The starting design was an antibody Fv, with heavy (HC) and light (LC) variable domains, modelled against a TRAM domain-containing protein from a Bacteroidales bacterium.

Target: MLTGLSHKKHEEFLLLNKDTVAGVLFEKTRSEGMITGYTGNYIRVEYPWNSALAGTIKKVRLKDLSGENRMSIDIID

Starting design: VH: EVQLVESGGGLVKPGGSLRLSCAASGFTLSSYTMSWVRQTPEKRLEWVATIYYRLREGYFPDSVQGRFTISRDNAKNSLYLQMNSLRAEDTAVYYCARDEKFGNSLIMKSWGQGTTVTVSS VL: DIVMTQTPLSLSVTPGQPASISCKSSQSLDASDGIIDLNWYLQKPGQSPQLLIYLVSNRASGVPDRFSGSGSGTDFTLKISRVEAEDVGVYYCLQQEALPLTFGGGTKVEIK

Modelled complex:
């Protein structure tokens, strides 16, 4: 129950950010063919691995939930 | 045993539409990243689309972006490529492929036999 | 886009002789996590492509040890130490370091 309620509230927070523009700092490593990063307000994002993104800051548009704690993005640049 | 069987190819006029199917057996298609790759008459291989398991979205090169969409039907264990506004340069053999996890990478390993699309007036 | 250039375009090889295929990328495929996502495929006549080598140098399951891959940065090589009749086909390299995924133009290997 705690994880279920906490999960719902986290998803609601993430969805409030749908279609907003944010800066993302991308991590330097990949996992399962994906690169992840964080926005300034601590939203975790993921995108298909691209070595040019690693360790950079990029402007993105937040899209949809892609997993429990993550959002998919478009790179605006 | 992993099997991928493409279908739905044929002859179509420029500006027309086709939907390609890839029937999967031996695995649950929705648990894997899946790709479409085409082979031109000149035997060049071109990446066309990928639908990522984690992202649940399709990604495309600029040449087909906005014209092609990729989707799954979990009940039929099938992958689809919807091709709209077809052009002569879309003429190719279309393969579907299953990506596999190798360490932290995804790599196209299993390929179907291909289905031929010809776009001609 | 990362452009992948293969040379030669074709090889005619006497059975039992070695073959070497070059794949060059327009930019480095070295990544910040030490992984180089450069793969090799063989398409035998009348067949679909099959994975041969992954991540530069790892042989896919069932691939004979006469096949080897090497390279880093922009320069990659596939070697066949002793070409056999079953090795005939077109060889392609593929980079998966960035979208769009891009293949080399292919190298056709034939027996003399």
């Amino acid at each position: 129950m705690l994880t279920g309620l906490s999960h719902k509230k986290h998803e609601e927070f993430l969805l409030l950010n749908k279609d907003t523009v944010a800066g993302v700092l991308f991590e330097k490593t990949r996992s399962e063919g994906m690169i992840t990063g964080y926005t300034g307000n601590y939203i975790r994002v993921e995108y298909p691995w691209n070595s040019a993104l690693a360790g950079t800051i990029k402007k993105v548009r937040l899209k949809d939930l892609s997993g429990e704690n993550r959002m998919s993005i478009d790179i605006i640049d | 045993e992993v099997q991928l069987v493409e279908s739905g190819g044929g002859l179509v006029k420029p500006g027309g539409s086709l939907r390609l199917s890839c029937a999967a057996s031996g695995f649950t298609l929705s648990s894997y990243t899946m790709s479409w790759v085409r082979q031109t008459p000149e035997k060049r291989l071109e990446w066309v689309a990928t639908i990522y398991y984690r992202l649940r979205e399709g990604y495309f090169p600029d040449s087909v972006q906005g014209r092609f969409t990729i989707s799954r039907d979990n009940a039929k264990n099938s992958l689809y490529l919807q091709m709209n506004s077809l052009r002569a340069e879309d003429t190719a053999v279309y393969y579907c492929a299953r990506d596999e996890k190798f360490g932290n990478s995804l790599i196209m390993k299993s390929w179907g036999q291909g289905t031929t699309v010809t776009v001609s007036s | 886009d990362i452009v992948m250039t293969q040379t030669p375009l074709s090889l005619s090889v006497t059975p039992g002789q070695p073959a070497s295929i070059s794949c060059k990328s327009s930019q480095s495929l070295d990544a910040s996590d030490g992984i180089i996502d450069l793969n090799w495929y063989l398409q035998k006549p009348g067949q679909s492509p099959q994975l041969l080598i992954y991540l530069v140098s790892n042989r896919a399951s069932g691939v004979p040890d006469r096949f080897s891959g090497s390279g880093s940065g922009t320069d990659f090589t596939l070697k066949i130490s002793r070409v056999e009749a079953e090795d005939v086909g077109v060889y392609y390299c593929l980079q998966q370091e960035a979208l769009p995924l891009t293949f080399g133009g292919g190298t056709k290997v034939e027996i003399k």

Numbering is sequential along each chain, and residues without an HC or LC label belong to the target. HC CDR2 lay across Met34, Glu46, Tyr47 and Pro48, while HC CDR3 followed the loop from Arg30 to Gly33. LC Asp33, Asp37 and Glu97 all formed salt bridges with Arg30. Every structure and effect on binding described here came from computation, not experiment.

## Variant 1: HC 52, 57 and 105

The edits were threonine in place of HC Tyr52, serine in place of HC Glu57 and asparagine in place of HC Ser105. The tyrosine had rested on Met34 and Pro48, the glutamate had bonded to Lys63 and Ser72, and the serine had grazed Arg30 and Gly33. Together they were computed to be neutral. HC Thr52 kept only Met34 and HC Ser57 lost both bonds, but new contacts from HC Tyr53 and Arg54 may have compensated.

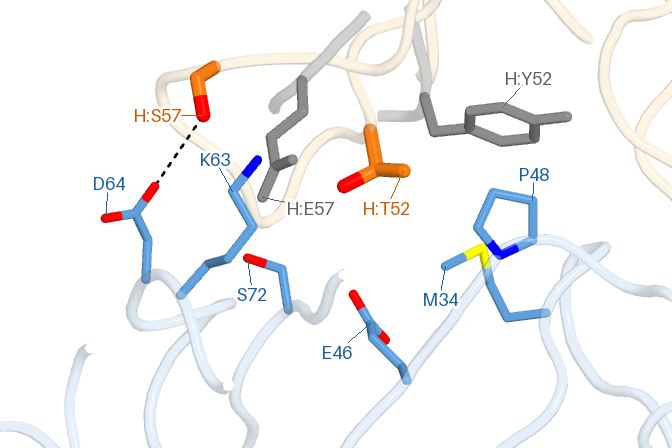
Threonine in place of HC Tyr52 and serine in place of HC Glu57 near Met34, Pro48 and Lys63, with old side chains gray, new ones orange and target residues blue. In every panel, a dashed line is a polar contact in that particular model; some don't hold up in repeat predictions, and the text doesn't count them.

## Variant 2: HC 105

Asparagine in place of HC Ser105, which skimmed Arg30 and Gly33, was tried alone. The computed effect was negligible. The asparagine leaned on Arg30, while LC Asp33 lost its hydrogen bond to that residue's backbone, perhaps an even trade.

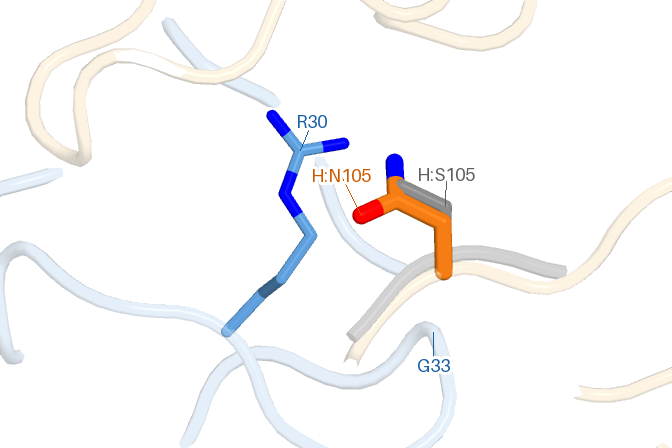
Asparagine in place of HC Ser105, with Arg30 and Gly33.

## Variant 3: HC 56

Glycine went in place of HC Arg56, which had only brushed Leu65, Ser66 and Gly67. Predicted binding hardly moved. The glycine made no lasting contact, suggesting that the arginine had contributed little.

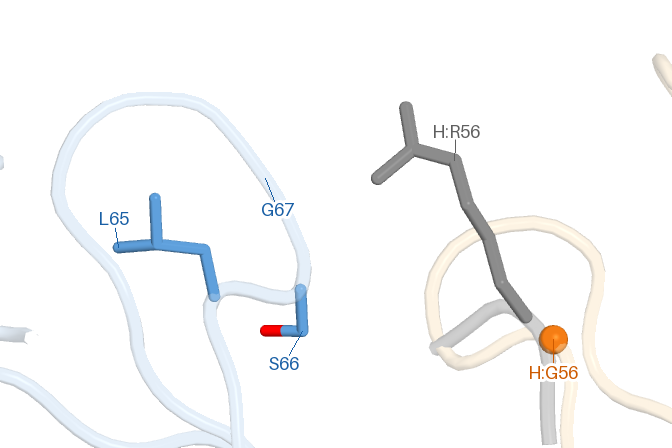
Glycine in place of HC Arg56, beside Leu65, Ser66 and Gly67.

## Variant 4: HC 105

Aspartate in place of HC Ser105 put a negative charge where the serine had grazed Arg30. This was computed to be neutral. A salt bridge to Arg30 formed, but HC Asn104 and LC Ile35 lost hydrogen bonds to the same residue, possibly cancelling the gain.

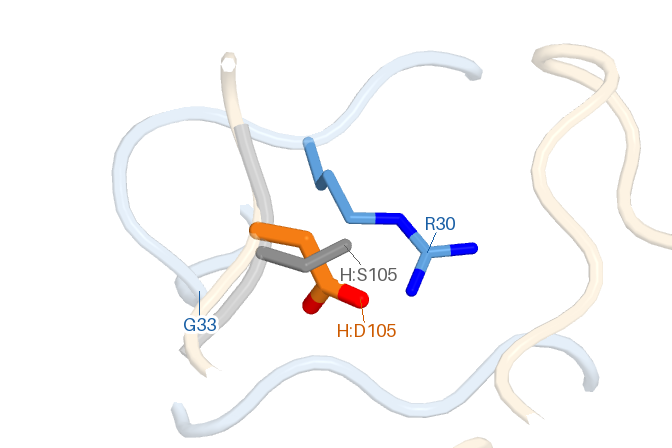
Aspartate in place of HC Ser105, with Arg30 and Gly33.

## Variant 5: HC 52 and 59, LC 33

This variant combined arginine in place of HC Tyr52, isoleucine in place of HC Tyr59 and glutamate in place of LC Asp33. The tyrosines had covered Met34, Tyr47 and Pro48, and the aspartate had held Thr29 and Arg30. The set was computed to be strongly unfavorable. No reliable binding pose emerged, so contacts could not explain the loss.

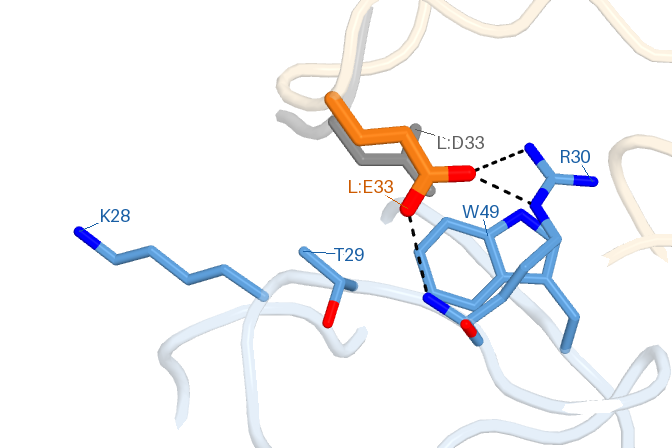
Glutamate in place of LC Asp33, near Thr29 and Arg30.

## Variant 6: HC 56

Histidine was put in place of HC Arg56, a marginal neighbor of Leu65 through Gly67. The prediction was essentially unchanged. The ring just reached Leu65, so one loosely engaged side chain had apparently replaced another.

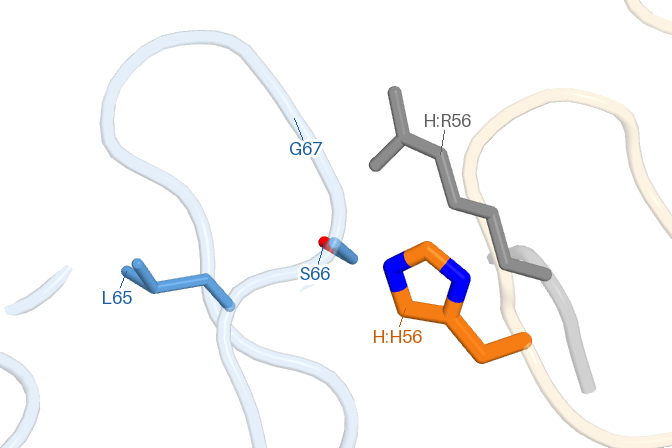
Histidine in place of HC Arg56, beside Leu65, Ser66 and Gly67.

## Variant 7: HC 54, LC 33 and 98

The edits were phenylalanine in place of HC Arg54, asparagine in place of LC Asp33 and tyrosine in place of LC Ala98. The first two originals had formed salt bridges with Glu46 and Arg30 respectively, while the alanine had skimmed Trp49 and Asn50. The combination was computed to be unfavorable. HC Phe54 settled against Met34, Glu46 and Ser66, and LC Tyr98 against Ser51 and Ala52, but LC Asn33 scarcely reached Arg30. Losing two salt bridges may have outweighed the added packing.

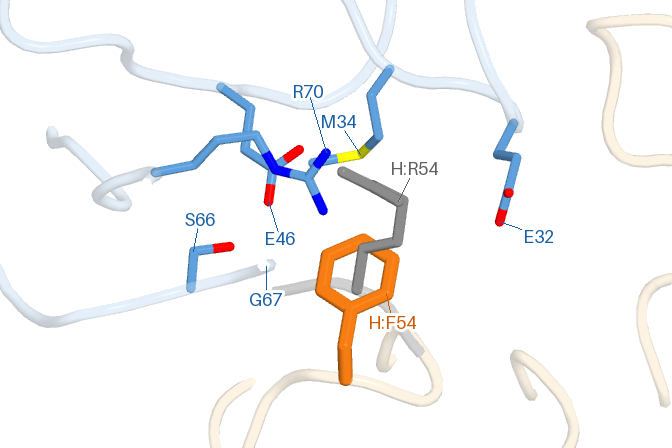
Phenylalanine in place of HC Arg54, among Met34, Glu46, Ser66 and Arg70.

## Variant 8: HC 57 and 59, LC 33

Here tyrosine went in place of HC Glu57, leucine in place of HC Tyr59 and glycine in place of LC Asp33. The old residues had engaged Lys63 and Ser72, Tyr47 and Pro48, and Thr29 and Arg30, respectively. The computed result was very unfavorable. HC Tyr57 reached Lys63 and the Ile73 backbone, and HC Leu59 kept both neighbors, but LC Gly33 held nothing. Losing the aspartate's grip on Arg30 was a plausible cause, though not an isolated one.

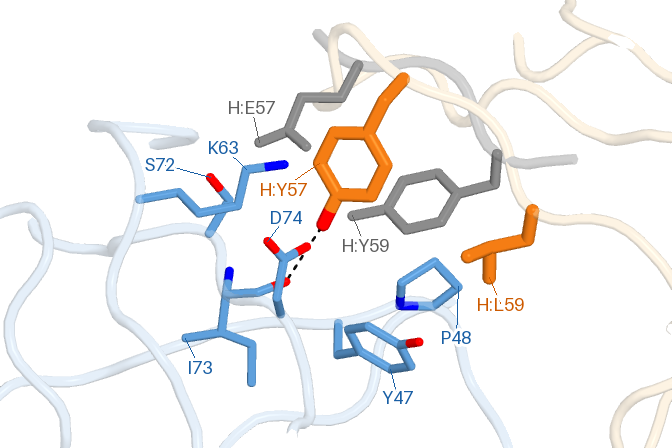
Tyrosine in place of HC Glu57 and leucine in place of HC Tyr59, near Tyr47, Pro48, Lys63 and Ile73.

## Variant 9: HC 53

Arginine was tried in place of HC Tyr53, which had no stable target contact. The edit was computed to be favorable, and this variant became the parent. The arginine formed salt bridges with Glu32 and Glu68, although HC Lys101 gave up its own to Glu32. A long, positive side chain probably suited these two acidic loop residues.

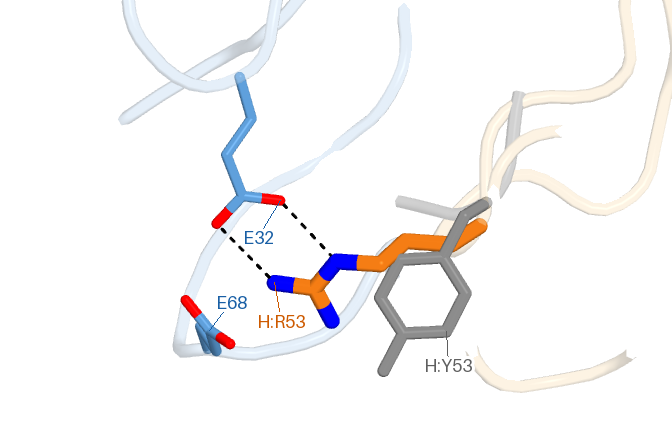
Arginine in place of HC Tyr53, with Glu32 and Glu68.

## Variant 10: HC 57 and 105, LC 98

Serine in place of HC Glu57 and asparagine in place of HC Ser105 returned, alongside phenylalanine in place of LC Ala98. The glutamate had paired with Lys63, the serine had grazed Arg30 and Gly33, and the alanine had skimmed Trp49 and Asn50. Computed to be favorable, all three were carried into the new parent. LC Phe98 lay against Ser51 and Ala52, HC Asn105 met Arg30, and HC Ser57 gave up the salt bridge. The ring's added coverage may have helped, but the edits shared the credit.

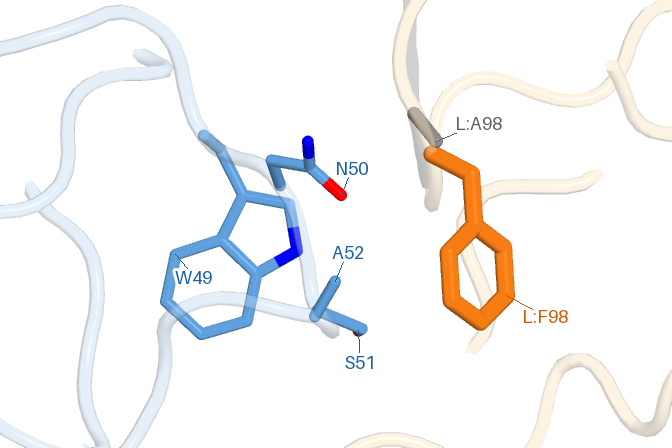
Phenylalanine in place of LC Ala98, beside Trp49, Asn50, Ser51 and Ala52.

## Variant 11: HC 52, 56 and 107

The edits were threonine in place of HC Tyr52, glycine in place of HC Arg56 and threonine in place of HC Ile107. Only the tyrosine had steady contacts, with Met34 and Pro48. This set was computed to be favorable and became the parent. HC Thr52 kept Met34 and hydrogen-bonded to Ser66, the HC Gly56 backbone bonded to Leu65 and Ser72, and HC Thr107 stayed unengaged. HC Arg54 traded Glu32 and Glu46 for Glu11, and HC Arg53 lost Glu68. Smaller residues may have let CDR2 settle against the target's strand. The edits at HC 52 and 56 had each appeared in a neutral variant, so context probably mattered.

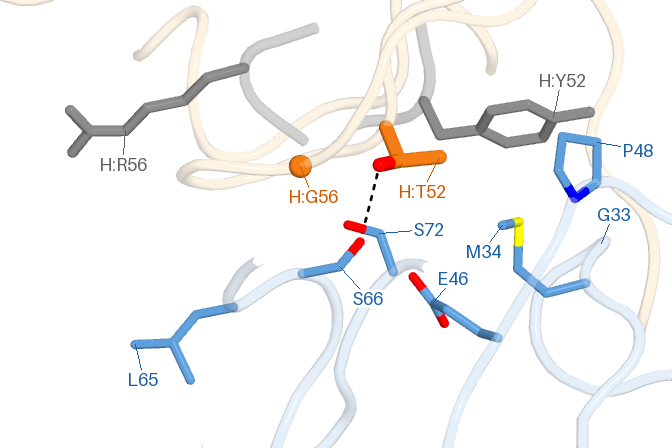
Threonine in place of HC Tyr52 and glycine in place of HC Arg56, near Met34, Leu65, Ser66 and Ser72.

## Variant 12: HC 53 and 101, LC 98

Valine went in place of HC Arg53, tyrosine in place of HC Lys101 and isoleucine in place of LC Phe98. The arginine had paired with Glu32, the lysine had only brushed it, and the phenylalanine had covered Ser51 and Ala52. The computed effect was strongly unfavorable. HC Tyr101 engaged Glu32, but HC Val53 lost contact, LC Ile98 merely grazed its site, and HC Arg54 left Glu11. Losing both the charge and the ring probably contributed.

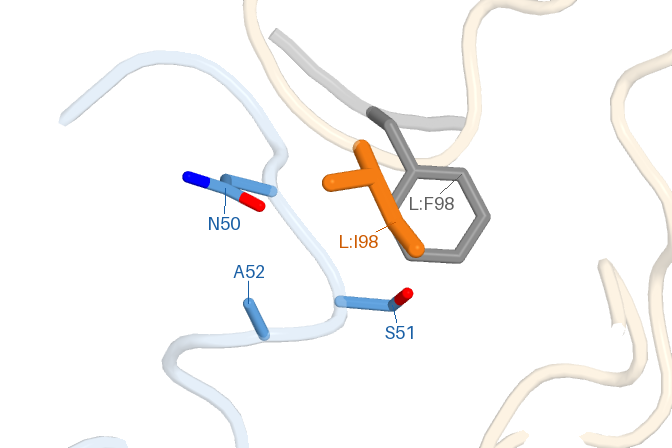
Isoleucine in place of LC Phe98, with Asn50, Ser51 and Ala52.

## Variant 13: LC 98

Threonine in place of LC Phe98 removed the ring lying on Ser51 and Ala52. Alone, this edit was computed to be unfavorable. The threonine just skimmed Asn50 and Ser51, and LC Leu99 lost its backbone hydrogen bond to Asn50. The side chain was probably too short to cover this helical patch.

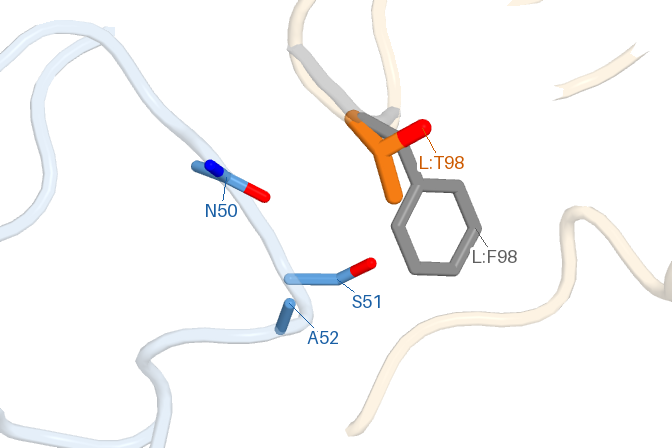
Threonine in place of LC Phe98, with Asn50, Ser51 and Ala52.

## Variant 14: HC 56 and 57, LC 31

Aspartates went in place of HC Gly56 and HC Ser57, and serine in place of LC Ala31. The glycine had bonded to Leu65, both HC residues to Ser72, and the alanine had grazed Arg30, Trp49 and Ser51. The variant was computed to be unfavorable. HC Asp57 paired with Lys63 and LC Ser31 bonded to Arg30, but HC Asp56 lost contact and HC Arg54 left Glu11. Disturbing the close fit of CDR2 likely cost more than the new bonds returned.

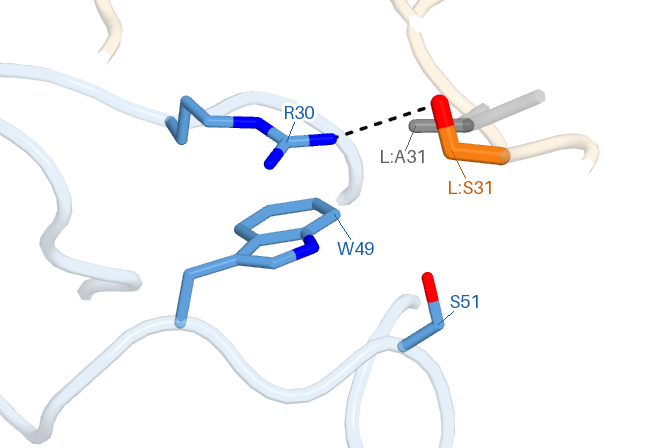
Serine in place of LC Ala31, near Arg30, Trp49 and Ser51.

## Variant 15: HC 56, 104 and 105

The edits were lysine in place of HC Gly56, phenylalanine in place of HC Asn104 and tyrosine in place of HC Asn105. The glycine had bonded to Leu65 and Ser72, HC Asn104 to the Gly33 backbone, and HC Asn105 had brushed Arg30 and Gly33. They were computed to be strongly unfavorable. Both rings met Arg30 and the Gly33 bond survived, but HC Lys56 lost contact and HC Thr52 released Ser66. The CDR2 fit again seemed disrupted, though the rings could have shared the blame.

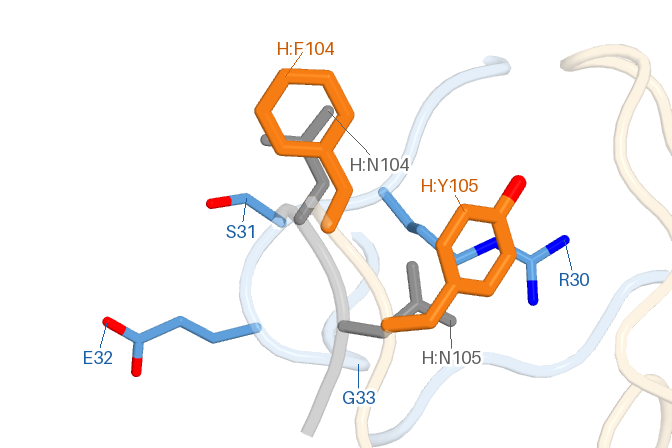
Phenylalanine in place of HC Asn104 and tyrosine in place of HC Asn105, along Arg30 to Gly33.

## Variant 16: HC 53

Lysine was tried in place of HC Arg53, which paired with Glu32 and touched Gly67, close to the like-charged Arg70. The swap was computed to be neutral. Lysine kept the Glu32 salt bridge, suggesting that positive charge mattered more than arginine's shape.

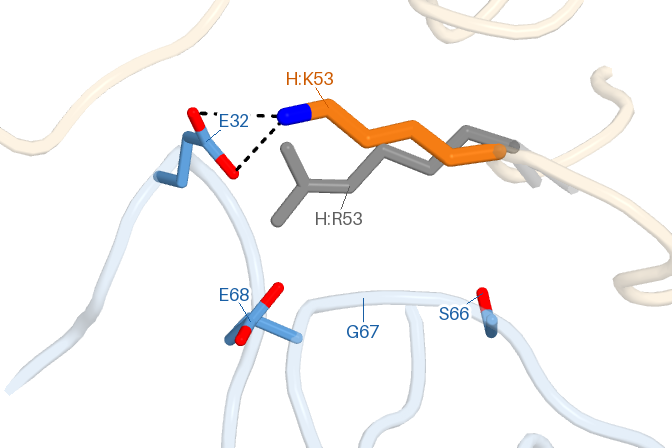
Lysine in place of HC Arg53, near Glu32, Gly67 and Glu68.

## Variant 17: LC 31

Histidine went in place of LC Ala31, which lightly touched Arg30, Trp49 and Ser51. Predicted binding stayed about level. The histidine bonded to the Lys28 backbone and rested on Trp49, but LC Ser32 and Asp33 lost hydrogen bonds, so the gains were probably offset.

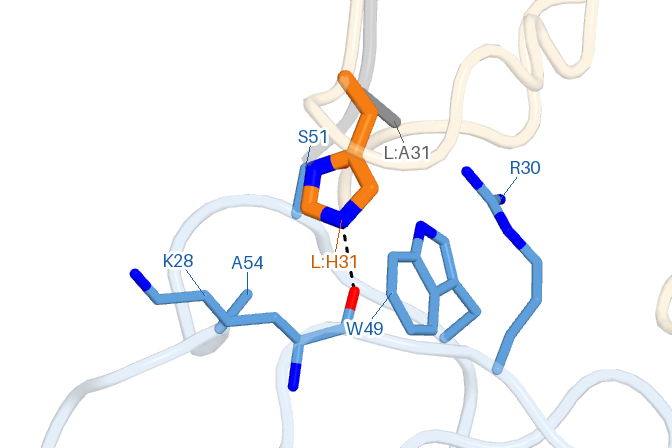
Histidine in place of LC Ala31, near Lys28, Arg30 and Trp49.

## What the predictions favored

The best design was variant 11, computed to be far more favorable than the start, with a confidently predicted interface. It carried HC Thr52, Arg53, Gly56, Ser57, Asn105 and Thr107, plus LC Phe98.

Final design: VH: EVQLVESGGGLVKPGGSLRLSCAASGFTLSSYTMSWVRQTPEKRLEWVATITRRLGSGYFPDSVQGRFTISRDNAKNSLYLQMNSLRAEDTAVYYCARDEKFGNNLTMKSWGQGTTVTVSS VL: DIVMTQTPLSLSVTPGQPASISCKSSQSLDASDGIIDLNWYLQKPGQSPQLLIYLVSNRASGVPDRFSGSGSGTDFTLKISRVEAEDVGVYYCLQQEFLPLTFGGGTKVEIK

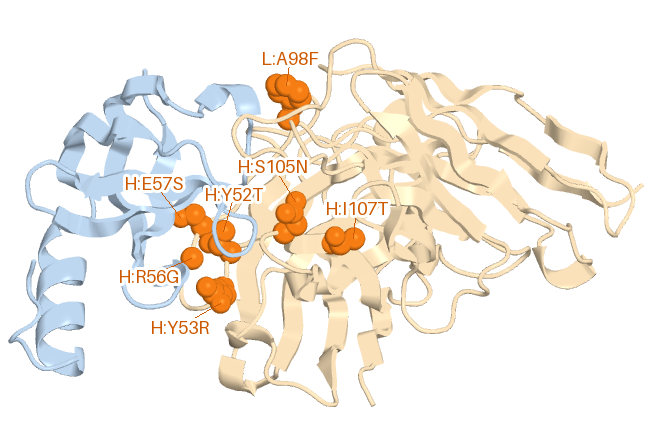
The final complex, with the target pale blue, the binder pale orange and side chains that differ from the start as orange spheres.

The predictions favored a long, positive side chain at HC 53 facing Glu32, and an aromatic ring at LC 98 over Ser51 and Ala52. They also favored a compact CDR2, with HC Thr52, Gly56 and Ser57 bonding to Leu65, Ser66 and Ser72 and HC Arg54 reaching Glu11, although these residues were not shown to help individually.

Acidic LC Asp33, Asp37 and Glu97 held Arg30, and HC Tyr59 covered Tyr47 and Pro48. Every variant that replaced LC Asp33 or HC Tyr59 was predicted to bind worse, though always alongside other edits. The predictions also argued against shrinking LC 98 and, once CDR2 had settled, against putting a charged side chain at HC 56. Extra contacts from HC 105 or LC 31 alone brought no computed gain, apparently because they displaced bonds already there.